Q: What chemical problem does this site on thioredoxin from Roseiconus lacunae pose?

A: A binder has to cover exposed hydrophobic side chains, pair with open loop backbone and accommodate nearby acidic groups. Every statement about binding here rests on computed structures and interfaces, not on measurement.

Q: The target sequence is: MKEIGESDFQSVVLDSEGVVLVDFWATWCGPCQRQGPVIDELSTEMGKQFVFAKVDIDQHPNLAYEYGIEALPTLMVFKGGKAVEQLVGMHDADQLRKSLESAAAE

The starting nanobody, numbered sequentially, is: QVQLQESGGGLVQAGGSLRLSCVASGRVSKLDVSVWFRQAPGKERKFVAAITDGGTDYAESVKGRFTISRDNAKNTVHLQMNSLKPEDTAVYYCHSDDYALFLLYWGKGTQVTVSS

Backbone model:
Amino acid sequence: MKEIGESDFQSVVLDSEGVVLVDFWATWCGPCQRQGPVIDELSTEMGKQFVFAKVDIDQHPNLAYEYGIEALPTLMVFKGGKAVEQLVGMHDADQLRKSLESAAAE
Amino acid sequence: QVQLQESGGGLVQAGGSLRLSCVASGRVSKLDVSVWFRQAPGKERKFVAAITDGGTDYAESVKGRFTISRDNAKNTVHLQMNSLKPEDTAVYYCHSDDYALFLLYWGKGTQVTVSS
Repeated sequence: MKEIGESDFQSVVLDSEGVVLVDFWATWCGPCQRQGPVIDELSTEMGKQFVFAKVDIDQHPNLAYEYGIEALPTLMVFKGGKAVEQLVGMHDADQLRKSLESAAAE
Repeated sequence: QVQLQESGGGLVQAGGSLRLSCVASGRVSKLDVSVWFRQAPGKERKFVAAITDGGTDYAESVKGRFTISRDNAKNTVHLQMNSLKPEDTAVYYCHSDDYALFLLYWGKGTQVTVSS
């Protein structure tokens, strides 16, 4: 899973034609620490189809502000550079796979 | 849900002072970190000052002129701005983290305009 911030969010997420999952997280967030491994496993399984990235909101607070992140973790699904789904709280691999496949089918 | 509301902005002459307040309303457990940012027209948001239980921190451009403080009983954070300069003109935003609830709180901003 790629670690991204303000300098590469445009190229990795917004300029992508495909589906991107972004994990907004912080080091002080216990549920975030459990969410990361789930996404890392998905990225191994589905990394040829989808892009997986994370944003540390302490290091990149302007991104968290811009996307209205009010709870952690928050996962956002982008397609073609547009946010199409916001998933607040922890999600298991099956839930995330369904969201990614649904976004791809649009 | 917690709402942050800034107040105390306005128009002031260079060399003057303003006191900004940021009040958290709603069900608040603890504001572990509180931060002021500012954004001038056409510019990125920039850090101004932060306060935690461990102390305060300031951007170099405001050290000695601005003081951040908080009143935990009122869930209020203040920014005392002295010796204001035209370069301080911006929208000022407050932000707070609640570590226990994994929540981020964002204010809507208050305009500060410093005339020469």

How do they meet?

A: The binder's CDR3 lies against target loops bearing Trp28, Ile57 and Ile69 through Leu72. Its framework residues Phe37, Arg45 and Trp106 meet the helical stretch from Pro61 to Tyr65. This design is the first baseline.

Q: What happens in CDR3 with leucine in place of Phe102 and phenylalanine in place of Leu104?

A: The mutant is predicted to bind much more weakly, with no reliable pose. In the baseline, Phe102 covers the target's Trp28, Cys29, Pro31 and Leu72, while Leu104 nestles among Trp28, Ile57, Ile69, Glu70 and Leu72. Their backbones hydrogen-bond to Leu72 and Glu70 respectively, so either swap could disturb the pairing.

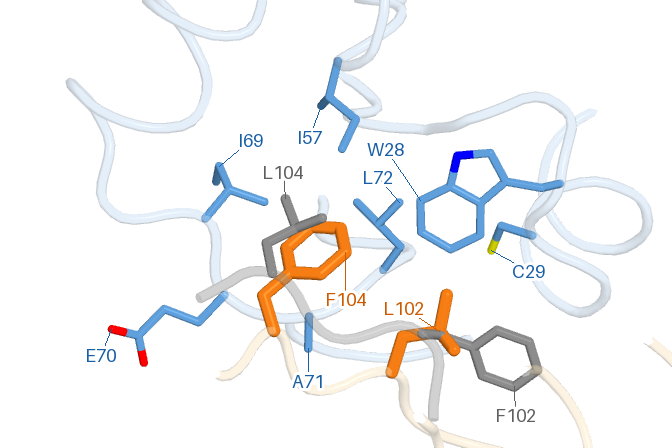
Leucine at 102 and phenylalanine at 104 near target Trp28 and Leu72, with old side chains gray, new ones orange and target residues blue. Only one of the repeated predictions is pictured each time, with dashes for its possible hydrogen bonds; only those that persist from model to model count as bonds in the text.

Q: And asparagine in place of Phe102, with arginine in place of its CDR3 neighbor Leu103?

A: Tighter binding is predicted, and this becomes the baseline. Asn102 gives up the target's Trp28 but keeps Cys29, Pro31 and the backbone bond to Leu72. Leu103 rested on Ala71, whereas Arg103 only grazes Trp28, Glu70 and Ala71. These contacts don't explain the gain.

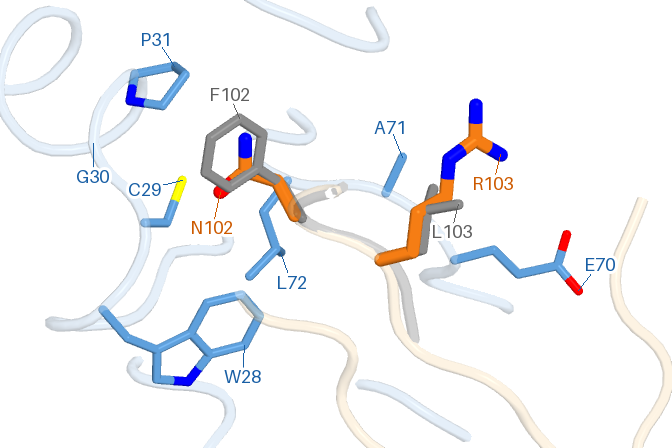
Asparagine at 102 and arginine at 103 with target Cys29, Pro31, Ala71 and Leu72.

Q: What about methionine in place of Tyr99, also in CDR3, and asparagine in place of Leu104?

A: Predicted binding is far weaker, and the pose is uncertain. Tyr99 loses the ring that lay against the target's Trp28, and a polar amide probably suits Leu104's hydrophobic surroundings poorly.

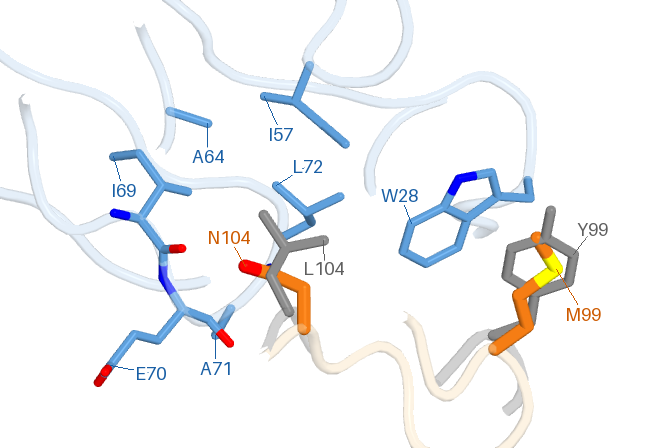
Methionine at 99 and asparagine at 104, overlaid on the baseline pose, with target Trp28, Ile57 and Ile69.

Q: Isoleucine in place of both Arg103 and Leu104?

A: This mutant is expected to bind much more weakly and has no dependable pose. Isoleucine keeps 104 hydrophobic but branches next to the backbone, which may spoil the fit beside the target's Glu70. The lost charge at 103 could also matter.

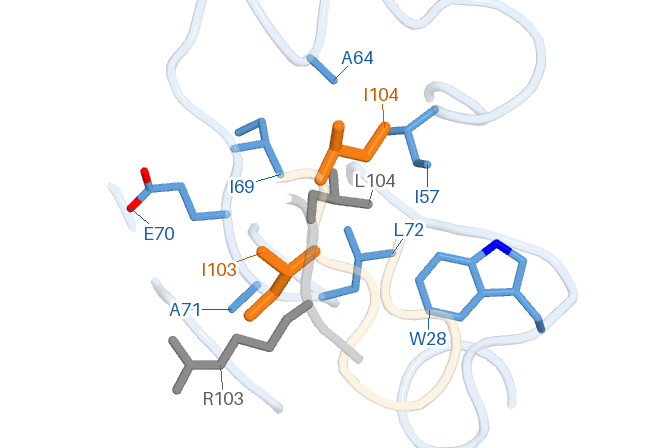
Isoleucines at 103 and 104, overlaid on the baseline pose, with target Ile57, Glu70 and Ala71.

Q: Isoleucine in place of Asn102, and tyrosine in place of Arg103?

A: Binding is predicted to be far weaker, with no trustworthy placement. Both swaps add hydrophobic surface where the binder runs along the target's Ala71 and Leu72, so greasiness alone seems insufficient.

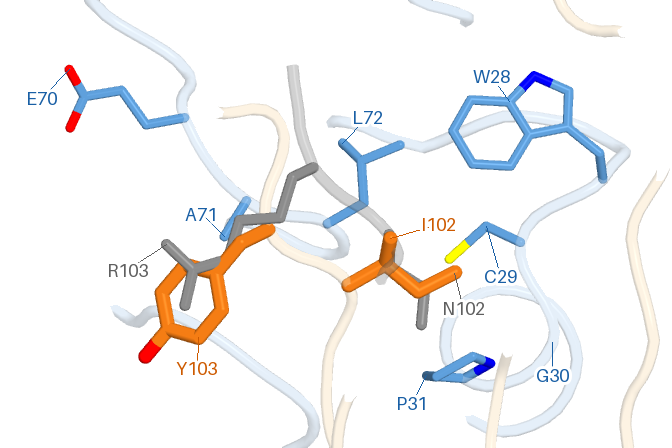
Isoleucine at 102 and tyrosine at 103 with target Pro31, Ala71 and Leu72.

Q: How about phenylalanine in place of Tyr99 and lysine in place of Arg103?

A: It is predicted to bind much more weakly, and no convincing pose emerges. The ring that faced the target's Trp28 and the positive charge near Glu70 both survive, so the old contacts offer little explanation.

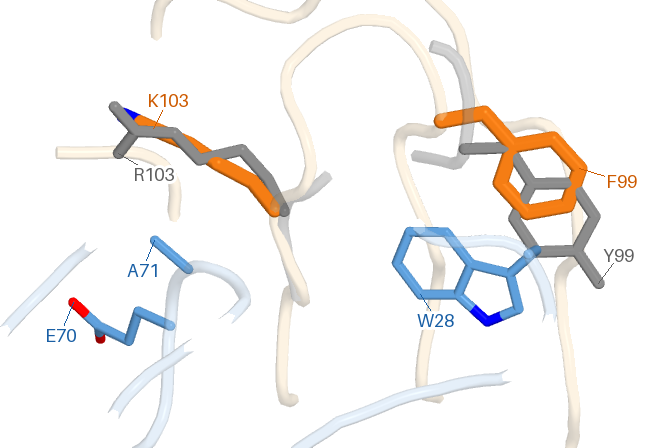
Phenylalanine at 99 and lysine at 103 with target Trp28, Glu70 and Ala71.

Q: Glutamate in place of Tyr99, with methionine in place of Asn102?

A: The prediction is far weaker binding, without a settled pose. A carboxylate is probably a poor substitute for a ring against the target's Trp28, though the longer side chain by Cys29 and Pro31 may contribute.

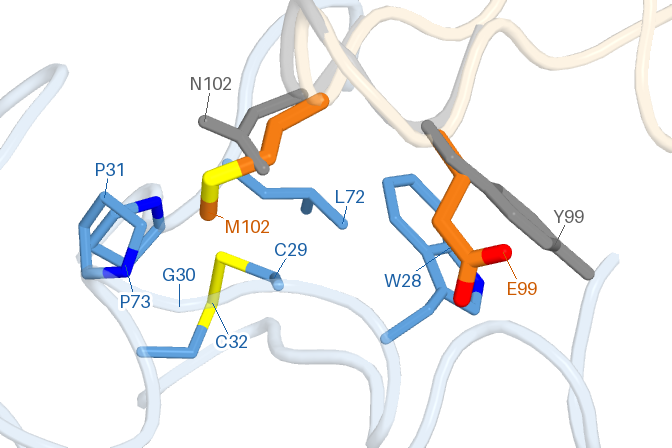
Glutamate at 99 and methionine at 102, overlaid on the baseline pose, with target Trp28, Cys29 and Pro31.

Q: Threonine in place of Asn102 and serine in place of Arg103?

A: Modelled binding is much weaker, and the placement is unreliable. Threonine adds branching beside the backbone bond to the target's Leu72, and serine removes the charge near Glu70. The two effects can't be separated.

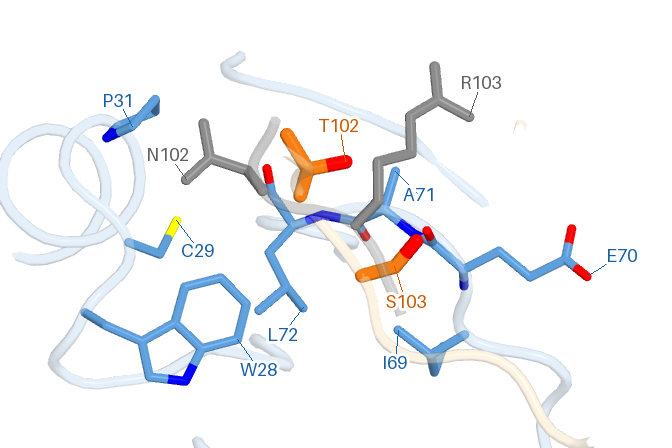
Threonine at 102 and serine at 103, overlaid on the baseline pose, with target Glu70, Ala71 and Leu72.

Q: What follows from serine in place of Tyr99 and leucine in place of Asn102?

A: The mutant is predicted to bind far more weakly, its pose in doubt. Serine offers little surface to the target's Trp28, and a hydrophobic residue by Pro31 apparently doesn't compensate.

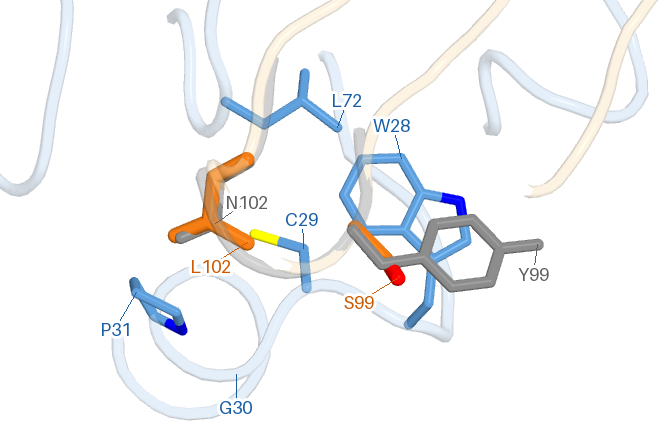
Serine at 99 and leucine at 102 with target Trp28, Pro31 and Leu72.

Q: Leucine in place of Tyr99, and glutamate in place of Arg103?

A: Much weaker binding is expected, with no clear pose. The flat ring against the target's Trp28 is gone, and the reversed charge at 103 may repel Glu70.

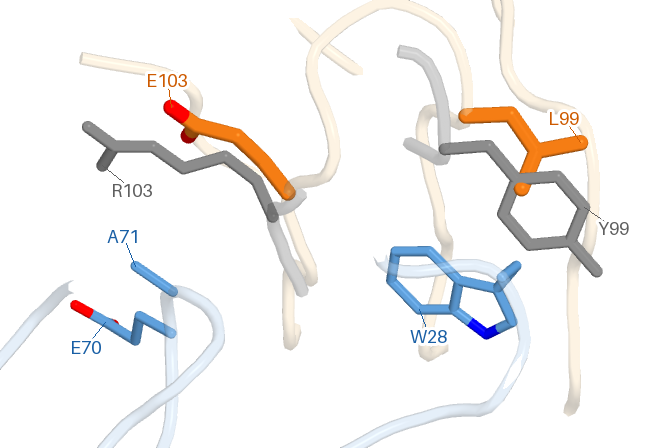
Leucine at 99 and glutamate at 103, overlaid on the baseline pose, with target Trp28 and Glu70.

Q: What about lysine in place of Asp97, in CDR3, and phenylalanine in place of Asn102?

A: This mutant is predicted to bind more tightly, and both swaps enter the baseline. Asp97 touched the target's Trp28 but sat close to the like charge of Asp58; Lys97 instead forms a salt bridge with Asp58. Phe102 regains Trp28, while the binder's Leu104 loses contact with Leu72. Turning repulsion into attraction is a plausible cause, though the swaps aren't tested apart.

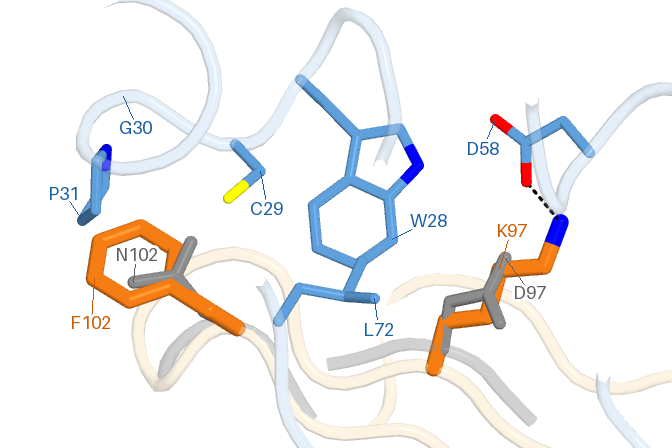
Lysine at 97 and phenylalanine at 102 with target Trp28, Asp58 and Leu72.

Q: Arginine in place of Lys97, with phenylalanine in place of Leu104?

A: It is predicted to bind much more weakly. Arg97 keeps the salt bridge to the target's Asp58. Phe104 leaves Trp28 and reaches Ala64 and Leu72, while the binder's Trp106 loses both Ala64 and its hydrogen bond to the Ile69 backbone. This suggests that the larger ring crowds Trp106.

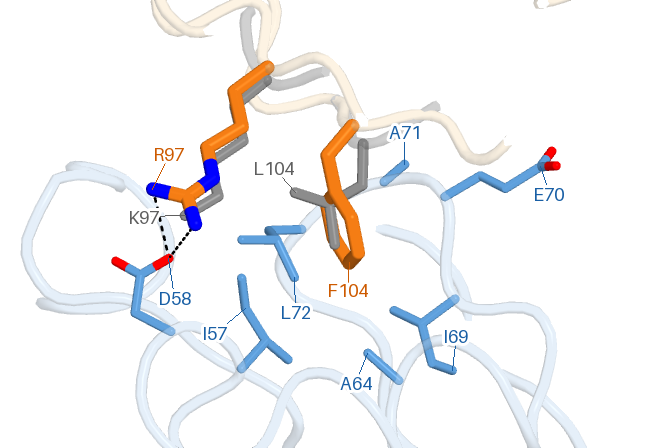
Arginine at 97 and phenylalanine at 104 with target Asp58, Ala64 and Ile69.

Q: Serine in place of both Thr52, in CDR2, and Phe102?

A: Predicted binding is tighter, making this the baseline. Position 52 has no lasting target contact before or after. Ser102 lets go of the target's Trp28, Cys29 and Pro31, yet still touches Leu72 and bonds to its backbone. The binder's Lys97 gains Trp28, and Trp106 loses Pro61. A large side chain at 102 seems unnecessary, although the cause of the gain is unclear.

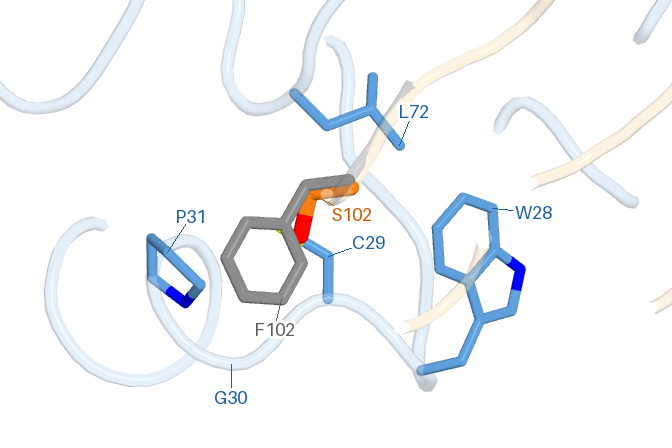
Serine at 102 with target Trp28, Cys29, Pro31 and Leu72.

Q: Valine in place of the binder's Ser29, in CDR1, and phenylalanine in place of Tyr99?

A: Predicted binding is essentially unchanged, so the baseline stays. Neither residue at 29 holds a target contact, and Phe99 lies against the target's Trp28 as tyrosine does. The hydroxyl looks dispensable here.

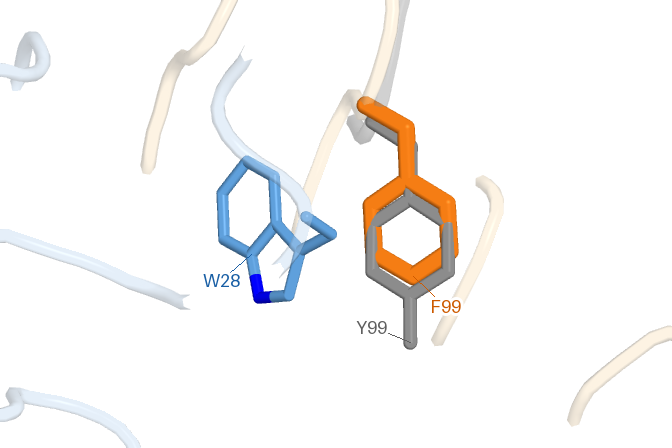
Phenylalanine at 99 with target Trp28.

Q: Tryptophan in place of Tyr99 and arginine in place of Ser102?

A: The mutant is predicted to bind far more weakly. Trp99 still meets the target's Trp28, Arg102 adds Trp28, Cys29 and Pro31 while keeping its backbone bond, and the binder's Leu104 regains Leu72. The added contacts don't account for the loss, though two bulky residues may compete for room around Trp28.

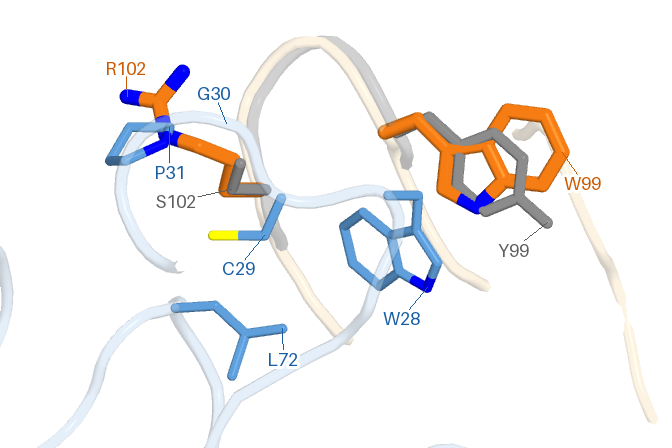
Tryptophan at 99 and arginine at 102 with target Trp28, Cys29 and Pro31.

Q: Alanine in place of Lys97, with phenylalanine in place of Tyr99?

A: Binding is predicted to be much weaker. Both new residues touch the target's Trp28, and the binder's Arg45 and Trp106 gain packing against Asn62 and Pro61 respectively, but the salt bridge to Asp58 disappears. Since Phe99 was tolerated alongside Val29, losing lysine is the likely cause.

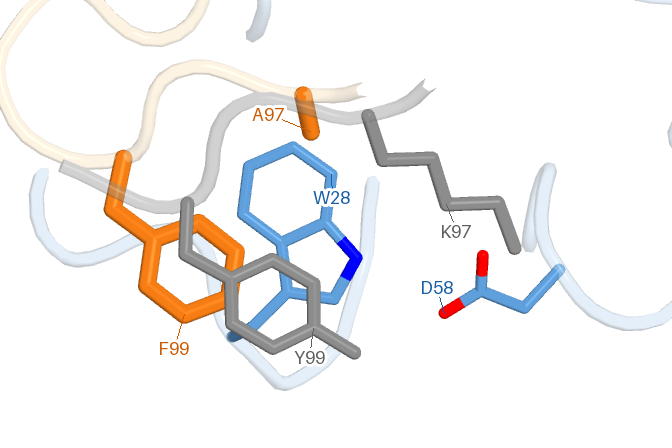
Alanine at 97 and phenylalanine at 99 with target Trp28 and Asp58.

Q: Which design comes out best?

A: The one carrying Ser52, Lys97, Ser102 and Arg103. It is predicted to bind much more tightly than the start, with a confidently modelled interface.

Its sequence is: QVQLQESGGGLVQAGGSLRLSCVASGRVSKLDVSVWFRQAPGKERKFVAAISDGGTDYAESVKGRFTISRDNAKNTVHLQMNSLKPEDTAVYYCHSKDYALSRLYWGKGTQVTVSS

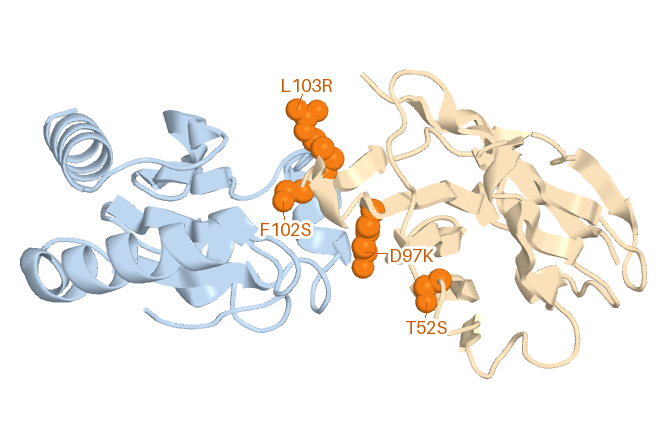
The final complex, with the target pale blue, the binder pale orange and side chains that differ from the start as orange spheres.

Q: What does this target want from a binder?

A: The predictions favor a positive charge at binder position 97, facing the target's Asp58, and a tyrosine or phenylalanine ring at 99, against Trp28. They favor backbone hydrogen bonds from 102 to Leu72 and from 104 to Glu70. Serine suffices at 102, while 104 appears to need leucine's shape beside Ile57 and Ile69. Arginine at 103, by Ala71, features in every improved design, though its own contribution is unresolved. In the framework, Phe37, Arg45 and Trp106 cover the target's helical stretch, and Trp106 needs room to bond to Ile69.

The predictions discourage an acid or alanine at 97, losing the ring at 99, bulk at 99 and 102 together, and enlarging or reshaping 104. Because the swaps all come in pairs, these preferences remain inferences.